# Tuning a nanobody against a Nitrososphaerota protein

The target is a tetrapyrrole biosynthesis uroporphyrinogen III synthase domain-containing protein from Nitrososphaerota.

Target sequence: MGFKYESPNELMVVKLIEEINKGTIDVITFTSPPSAQGLFRIATNHSLEQSLERSLNAKVIVTVIGPSTRMILEENNVFVDVMPDIYKMGPMIKALSEFVKYGSYKDRL

Starting nanobody, numbered sequentially along the chain: EVQLVESGGGLVQTGDSLRLSCAASGSSFSLQQFAWFRQAPGKQRELVARVNSLGNTDYADFAKVRFTISRDTAKQTVYLQMSSLRPEDTAVYYCAVFIGADFYWGQGTQVTVSS

Computed backbone of the complex, before any changes:
Amino acid sequence: MGFKYESPNELMVVKLIEEINKGTIDVITFTSPPSAQGLFRIATNHSLEQSLERSLNAKVIVTVIGPSTRMILEENNVFVDVMPDIYKMGPMIKALSEFVKYGSYKDRL
Amino acid sequence: EVQLVESGGGLVQTGDSLRLSCAASGSSFSLQQFAWFRQAPGKQRELVARVNSLGNTDYADFAKVRFTISRDTAKQTVYLQMSSLRPEDTAVYYCAVFIGADFYWGQGTQVTVSS
């Protein structure tokens, strides 16, 4: 299951974190630093930050559009799996497709 | 244009320690994410440990207690310190630079742990 994260309201974010922890989300894309920051802030406010970190690193293909967003993930101890060479949606989706095809290592066949 | 050269493997006894080195050539070392993978005979290559550009680390469950990944930007080298080695750690160990499908692998270094 793929999910594009765009920083919706707090209740939706808490539900997303719960789905990530259940392992039902396969891919998350982050396209802005503020949206990524908001996810981790809400996780911390609900005492979910440690479980989110573990789940993102273990179960989810973490995709970012560019370096500023990558830095937010890294500052929160989440490894980025995919980042395109050109910081736009098309190249990001292409890089993700290549990762799934040739380079996936996270509990996948 | 990135080249990775692993070294430090060899034949050791159960309980020994070993430090693997990965010399990286090319530009942008400080911006890259590095990992160690291993592949035992008849098995798929599996993640051992990874380190991001900020120095944060992540380990497979089997490695969390016994192995330590580190990076040295001045020497452009990534290390894997392995302690309390067991026969099941026998594998070819590969250094990798990656984000996305652009994996760059070294040729690997053999680690063999005898009982």
């Amino acid at each position: 299951m793929g999910f594009k994260y765009e920083s919706p309201n707090e209740l939706m974010v808490v539900k997303l974190i719960e789905e990530i922890n259940k392992g039902t989300i396969d891919v998350i894309t982050f396209t802005s630093p503020p949206s990524a920051q908001g996810l981790f802030r809400i996780a911390t406010n609900h005492s979910l930050e440690q479980s989110l970190e573990r789940s993102l690193n273990a179960k989810v293909i973490v995709t970012v559009i560019g370096p500023s967003t990558r830095m937010i993930l890294e500052e929160n101890n989440v490894f980025v799996d995919v980042m395109p060479d050109i910081y736009k949606m098309g190249p990001m989706i292409k890089a993700l497709s290549e990762f799934v095809k040739y380079g996936s290592y996270k509990d996948r066949l | 244009e990135v080249q990775l050269v692993e070294s430090g493997g060899g034949l050791v006894q159960t309980g020994d320690s070993l430090r693997l080195s990965c010399a990286a050539s090319g530009s942008s070392f400080s911006l890259q994410q590095f990992a160690w993978f291993r592949q035992a005979p008849g098995k798929q290559r599996e993640l051992v440990a990874r380190v991001n550009s900020l120095g944060n680390t992540d380990y497979a469950d089997f490695a969390k207690v016994r192995f330590t990944i580190s990076r040295d930007t001045a020497k452009q080298t990534v290390y894997l310190q392995m302690s309390s080695l067991r026969p099941e750690d026998t594998a070819v160990y590969y250094c990798a630079v990656f984000i996305g499908a652009d994996f760059y692998w070294g040729q690997g270094t053999q680690v063999t742990v005898s009982s």

Every structure and outcome here is computed rather than measured.

## 1. Q33E, N56K, I99L and G100S

This set of swaps is predicted to hurt binding badly, and the variant finds no reliable pose. In the template, our starting design, CDR1's Q33 lies against target F79 and hydrogen-bonds to the V80 backbone, while CDR2's N56 bonds to target N77 and the E74 backbone. In CDR3, I99 rests on target R70 and M83, and G100 makes a backbone bond with target D81. New charges at 33 and 56 could upset those neutral hydrogen bonds, but no swap can be singled out.

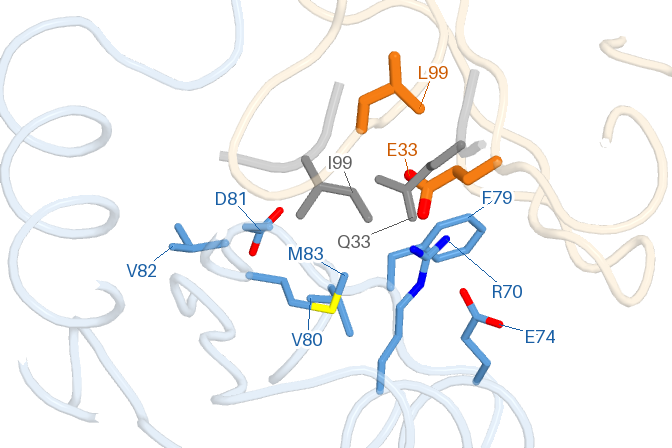
Q33E and I99L near target R70, F79, V80 and M83, with old side chains gray, new ones orange and target residues blue. Throughout, dashed lines are the polar contacts of just the one model drawn; only those that persist from model to model count as bonds in the text.

## 2. R50K and L54F

If these CDR2 swaps are made, the binder is expected to bind far worse. The template's R50 forms a salt bridge with target D81, hydrogen-bonds to Y105 and the N57 backbone, and leans on F79 and Y105. Its L54 sits against target M71, E74 and E75. Lysine keeps the charge but lacks arginine's flat, multi-donor head, and phenylalanine adds bulk. Either might explain why the model cannot place this variant.

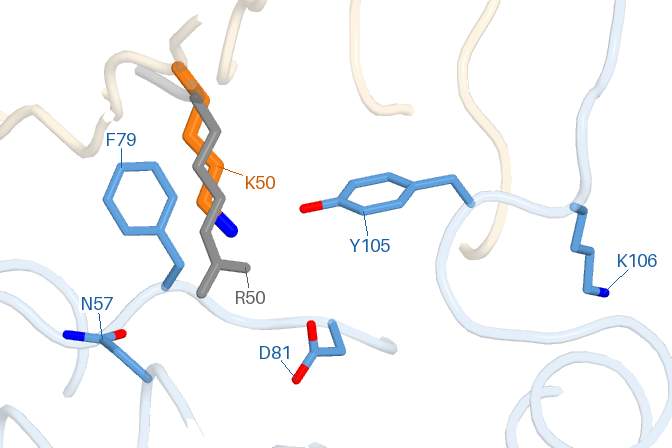
R50K beside target N57, F79, D81, Y105 and K106.

## 3. N52Y

N52Y renders the binder much less potent in the prediction. The small CDR2 asparagine nestles against target E74 and F79, whereas the tyrosine variant has no dependable docking position. I suspect there is too little room for a ring.

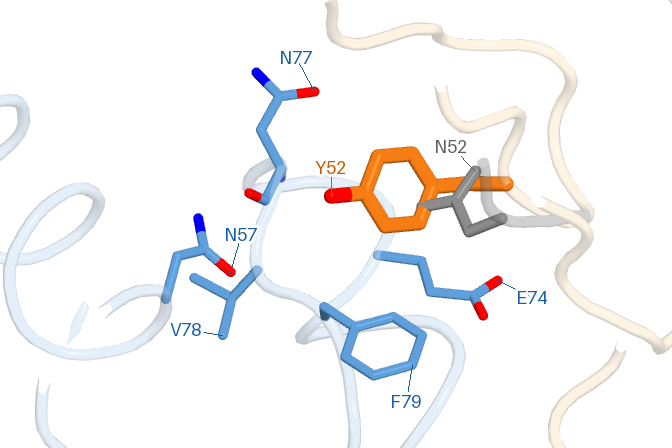
N52Y beside target E74, N77 and F79.

## 4. R50H

The R50H variant's predicted binding is weaker than the template's, and its placement is uncertain. Histidine is shorter and mostly uncharged, so it probably cannot bridge to target D81 while also reaching N57 and Y105. Arginine seems worth keeping, despite the like charge of target K106 nearby.

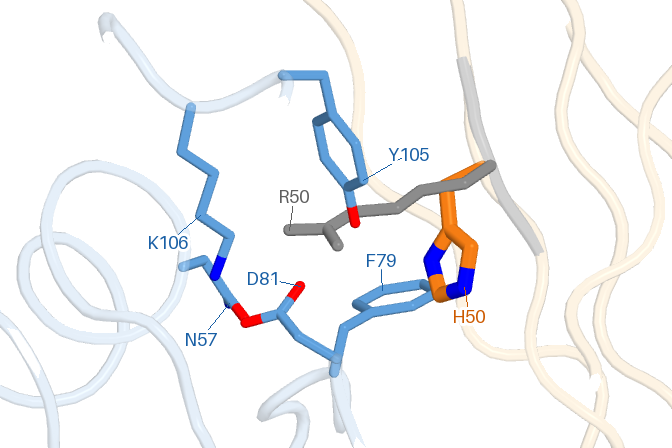
R50H, laid onto the template's pose, with target N57, F79, D81 and Y105.

## 5. Q32F, S53R, D58Y and G100W

Together these swaps seem to diminish modelled affinity sharply, leaving no trustworthy complex. In the template, CDR1's Q32 only grazes target R70, while in CDR2 S53 hydrogen-bonds to target E74 and D58 contacts F79. Every replacement is larger, most dramatically the tryptophan at CDR3's glycine. Crowding is plausible, though I cannot say where.

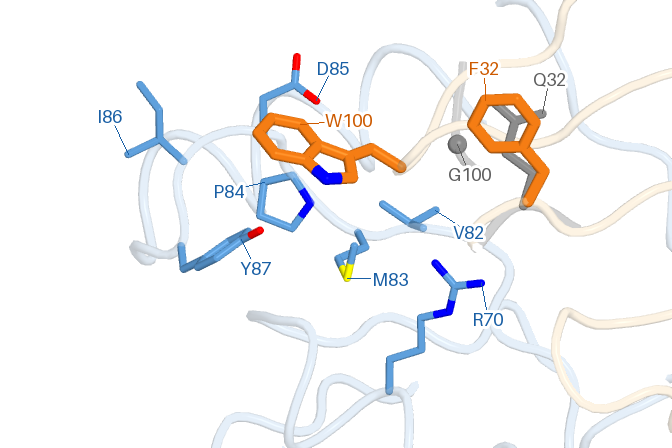
G100W and Q32F, laid onto the template's pose, near target R70, M83, P84 and D85.

## 6. N52K, N56L, I99W and A101M

For this variant, the predicted result is a large loss relative to the template, with no convincing pose. Leucine cannot make the side-chain hydrogen bonds available to N56, and lysine lengthens the compact residue at 52. CDR3 also swells, both at I99 and at A101, which had just brushed target A95, E98 and F99. Any of these could contribute.

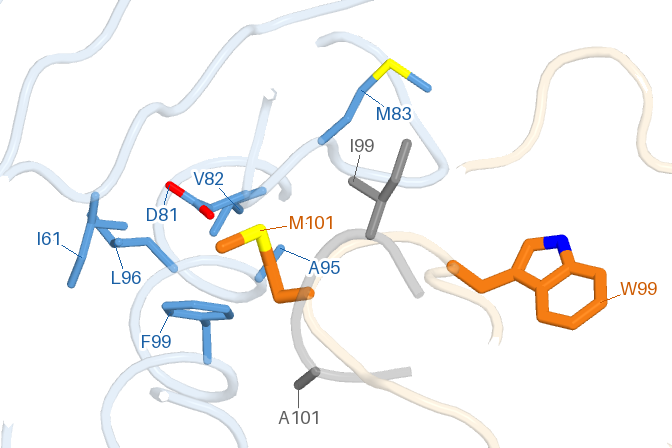
A101M and I99W, laid onto the template's pose, near target M83, A95 and F99.

## 7. F98P

The F98P change is roughly neutral for predicted binding. CDR3's F98 rests on target Y105, whereas proline finds no consistent partner. The binder's I99 also leaves target R70 and M83, and its F103 leaves target F99, which A101 now contacts. These CDR3 contacts appear negotiable, but with nothing gained overall the template stays.

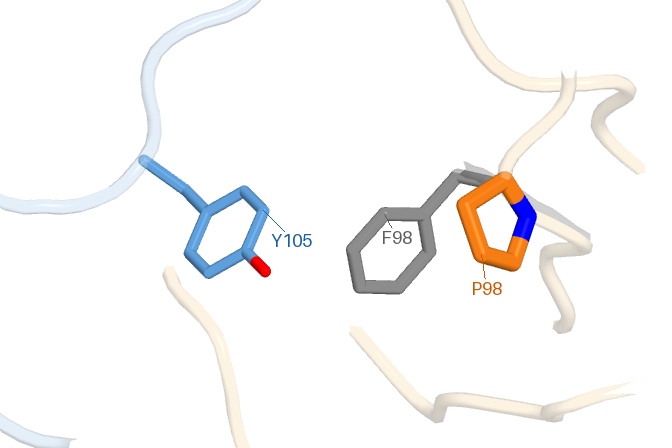
F98P beside target Y105.

## 8. D58Q and I99M

With these swaps, the binder should bind about equally well in the model. Q58 keeps the contact with target F79 and hydrogen-bonds to the target's N57 backbone, although the binder's R50 loses its own bond there. M99 holds no lasting contact. Around it CDR3 rearranges: F98 moves from target Y105 to V80 and D81, and A101 gains a backbone bond with M83. Gains and losses apparently cancel, and neither swap is kept.

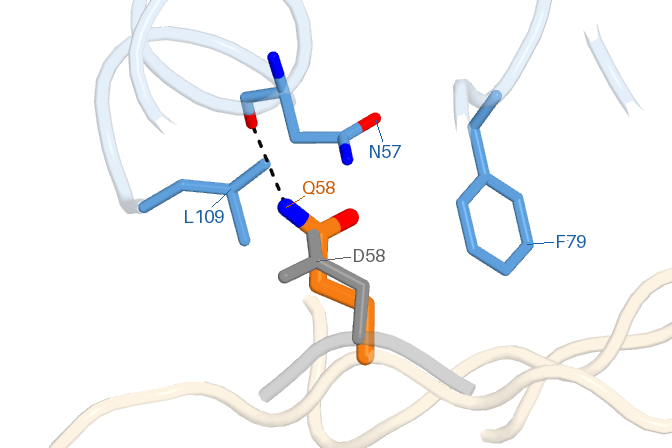
D58Q beside target N57 and F79.

## 9. D58N and D102G

This pair renders the binder more potent in the prediction. N58 lies against target F79 just as the aspartate did. CDR3's D102 sat close to the like-charged target D85, and glycine removes that repulsion while only skimming the surface. The binder's F98 shifts from target Y105 onto V80, D81 and V82, while L47 loses Y105 and I99 loses R70.

Shedding negative charge against an acidic surface is a reasonable explanation, though the swaps are not tested apart. Both enter the template.

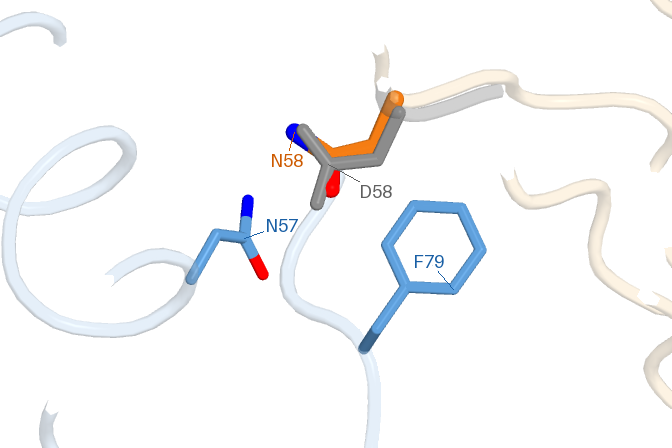
D58N beside target N57 and F79.

## 10. N52I and S53D

Here the computed binding is far weaker than the new template's, and the nanobody cannot be placed with confidence. Isoleucine puts a branched, nonpolar group where N52 meets target E74 and F79. Aspartate replaces the serine that hydrogen-bonds to E74, probably setting acid against acid. Either could be responsible.

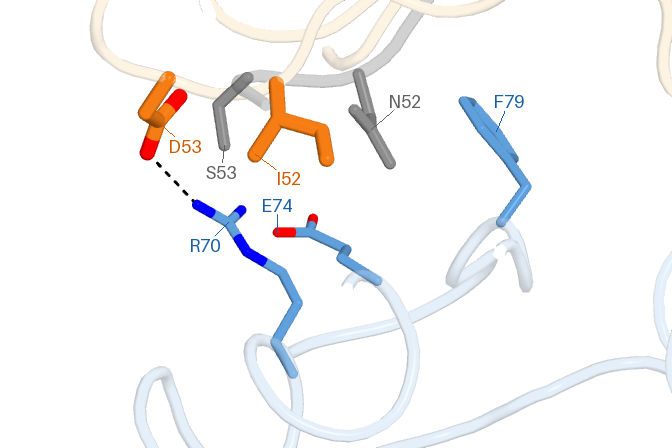
N52I and S53D near target R70, E74 and F79.

## 11. N56V

N56V seems to diminish predicted affinity. Valine still touches target N77, but the hydrogen bonds to it and to the E74 backbone are gone, and the binder's F98 slips off target V80. This isolated swap suggests that position 56 needs its polar amide and that mere contact is not enough.

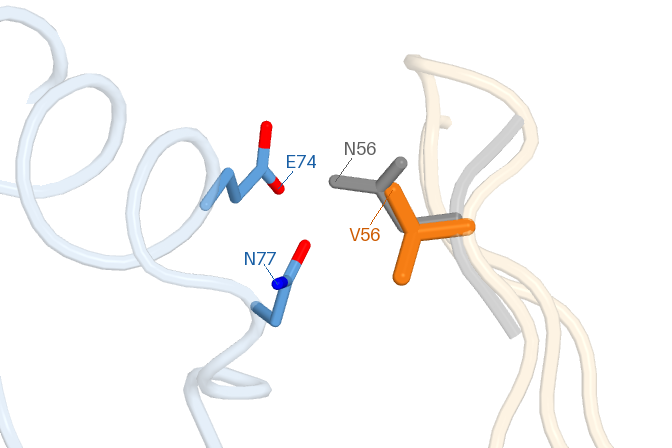
N56V beside target E74 and N77.

## 12. T57G, F98L, G100S and F103Y

The modelled result for this combination is a gain over the template. The binder's CDR2 position 57 only grazes target F79, before and after. In CDR3, L98 keeps target V80 but gives up D81 and V82, and Y103 rests on target Y105 as phenylalanine did. G100, whose backbone by now bonds to target M83, becomes a serine lying against P84. Framework L47 regains target Y105, while N56 loses its bond to the E74 backbone.

These exchanges do not clearly explain the gain. All four swaps are carried forward, and G100S, also present in the first variant, evidently can be accommodated.

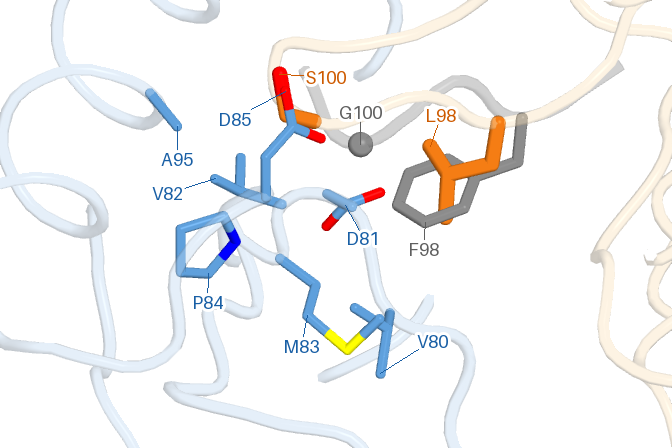
G100S and F98L along target V80, D81, V82, M83 and P84.

## 13. L31D

The L31D change helps predicted binding and joins the template. This CDR1 residue hydrogen-bonds to target R70 through its backbone in both versions, so the contacts do not account for the improvement. A carboxylate near the arginine may be electrostatically favorable, although no salt bridge appears.

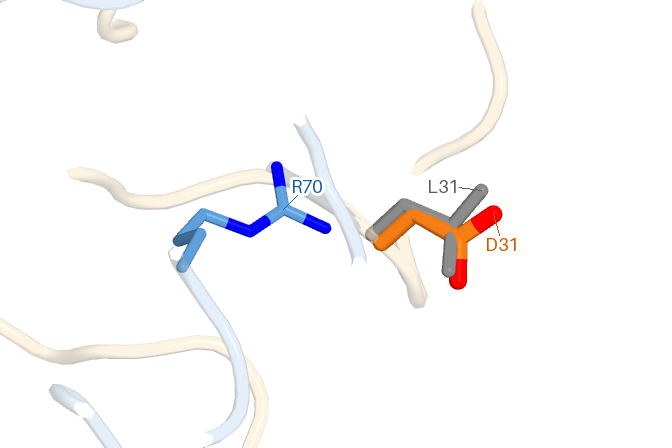
L31D beside target R70.

## 14. N58Q and Y103F

If both swaps are made, the binder is predicted to bind worse. The template's N58 lies against target N57 and F79, and glutamine keeps F79 while hydrogen-bonding to the N57 backbone. F103 still meets target Y105. Elsewhere, the binder's L98 loses target V80, and A101 trades target E98 for V82 and F99. Since Q58 was earlier part of a neutral pair, the missing tyrosine hydroxyl is a suspect, but an unproven one.

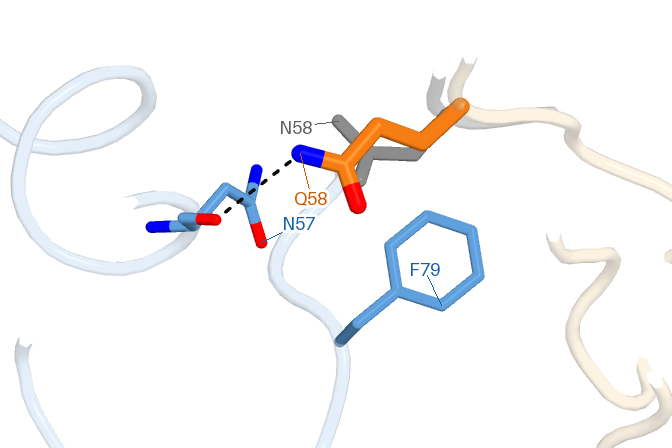
N58Q beside target N57 and F79.

## 15. L54P and S100R

These swaps render the binder far less potent in the model. L54 covers target E74 and E75, while proline reaches only E74. R100 keeps the backbone bond to target M83 that S100 makes in the current template, and adds contact with D85. Such modest changes hardly explain so large a drop. Proline may strain CDR2, or arginine may be too bulky for CDR3.

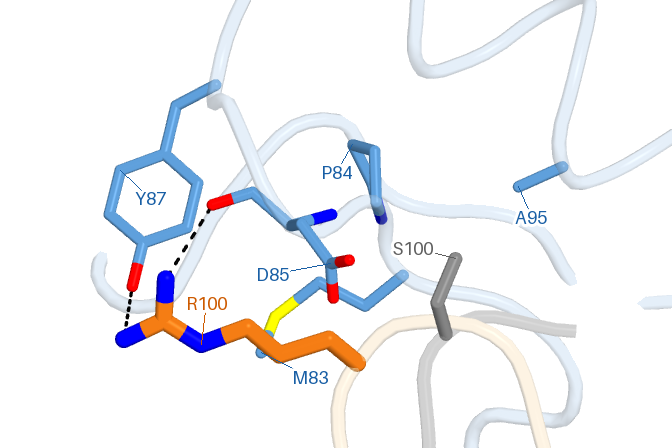
S100R near target M83, P84 and D85.

## 16. N52K

On its own, N52K gives predicted binding far weaker than the template's, with no credible pose. One might expect lysine to pair with target E74, but the asparagine's snug fit against E74 and F79 apparently matters more. Tyrosine alone fared similarly, which points to a site intolerant of larger side chains.

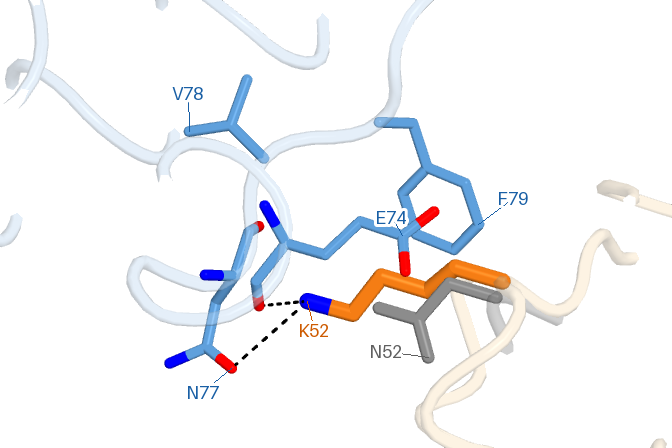
N52K beside target E74, N77 and F79.

## What this target wants

The best design is variant 13, carrying L31D, T57G, D58N, F98L, G100S, D102G and F103Y. It is predicted to bind far better than the start, with a confidently modelled interface.

Final sequence: EVQLVESGGGLVQTGDSLRLSCAASGSSFSDQQFAWFRQAPGKQRELVARVNSLGNGNYADFAKVRFTISRDTAKQTVYLQMSSLRPEDTAVYYCAVLISAGYYWGQGTQVTVSS

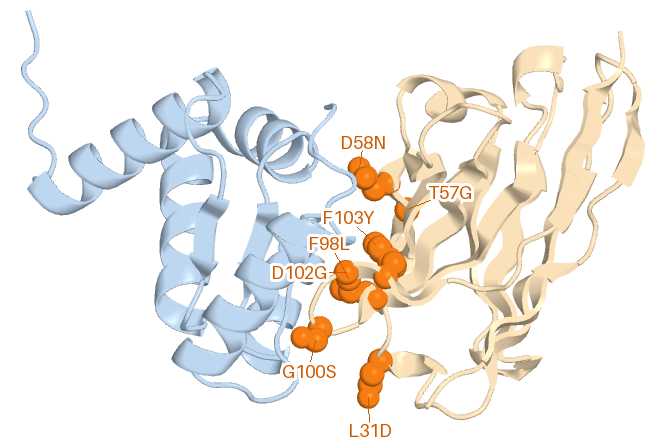
The final complex, with the target pale blue, the binder pale orange and side chains that differ from the start as orange spheres.

The predictions favor a largely preserved CDR2. They want arginine at 50 to engage target D81, N57, F79 and Y105, a compact asparagine at 52 against E74 and F79, and an amide at 56 to bond with N77. The binder's S53 and L54 on target E74, and Q33 on F79 and V80, also look worth keeping, although they were changed only alongside other residues. In CDR1, aspartate is preferred to leucine at 31, near target R70.

CDR3 appears more adaptable. The favored version has leucine at 98 on target V80, a small serine at 100 whose backbone bonds to M83, and tyrosine at 103, joining framework F37 and L47 around target Y105. Framework Q44 adds a hydrogen bond to target R108. Uncharged residues at binder positions 58 and 102 are favored as a pair.

The predictions argue against enlarging 52, replacing R50 or making 56 nonpolar. More tentatively, they discourage acids facing target E74 or D85, proline at 54 and bulky residues at 100.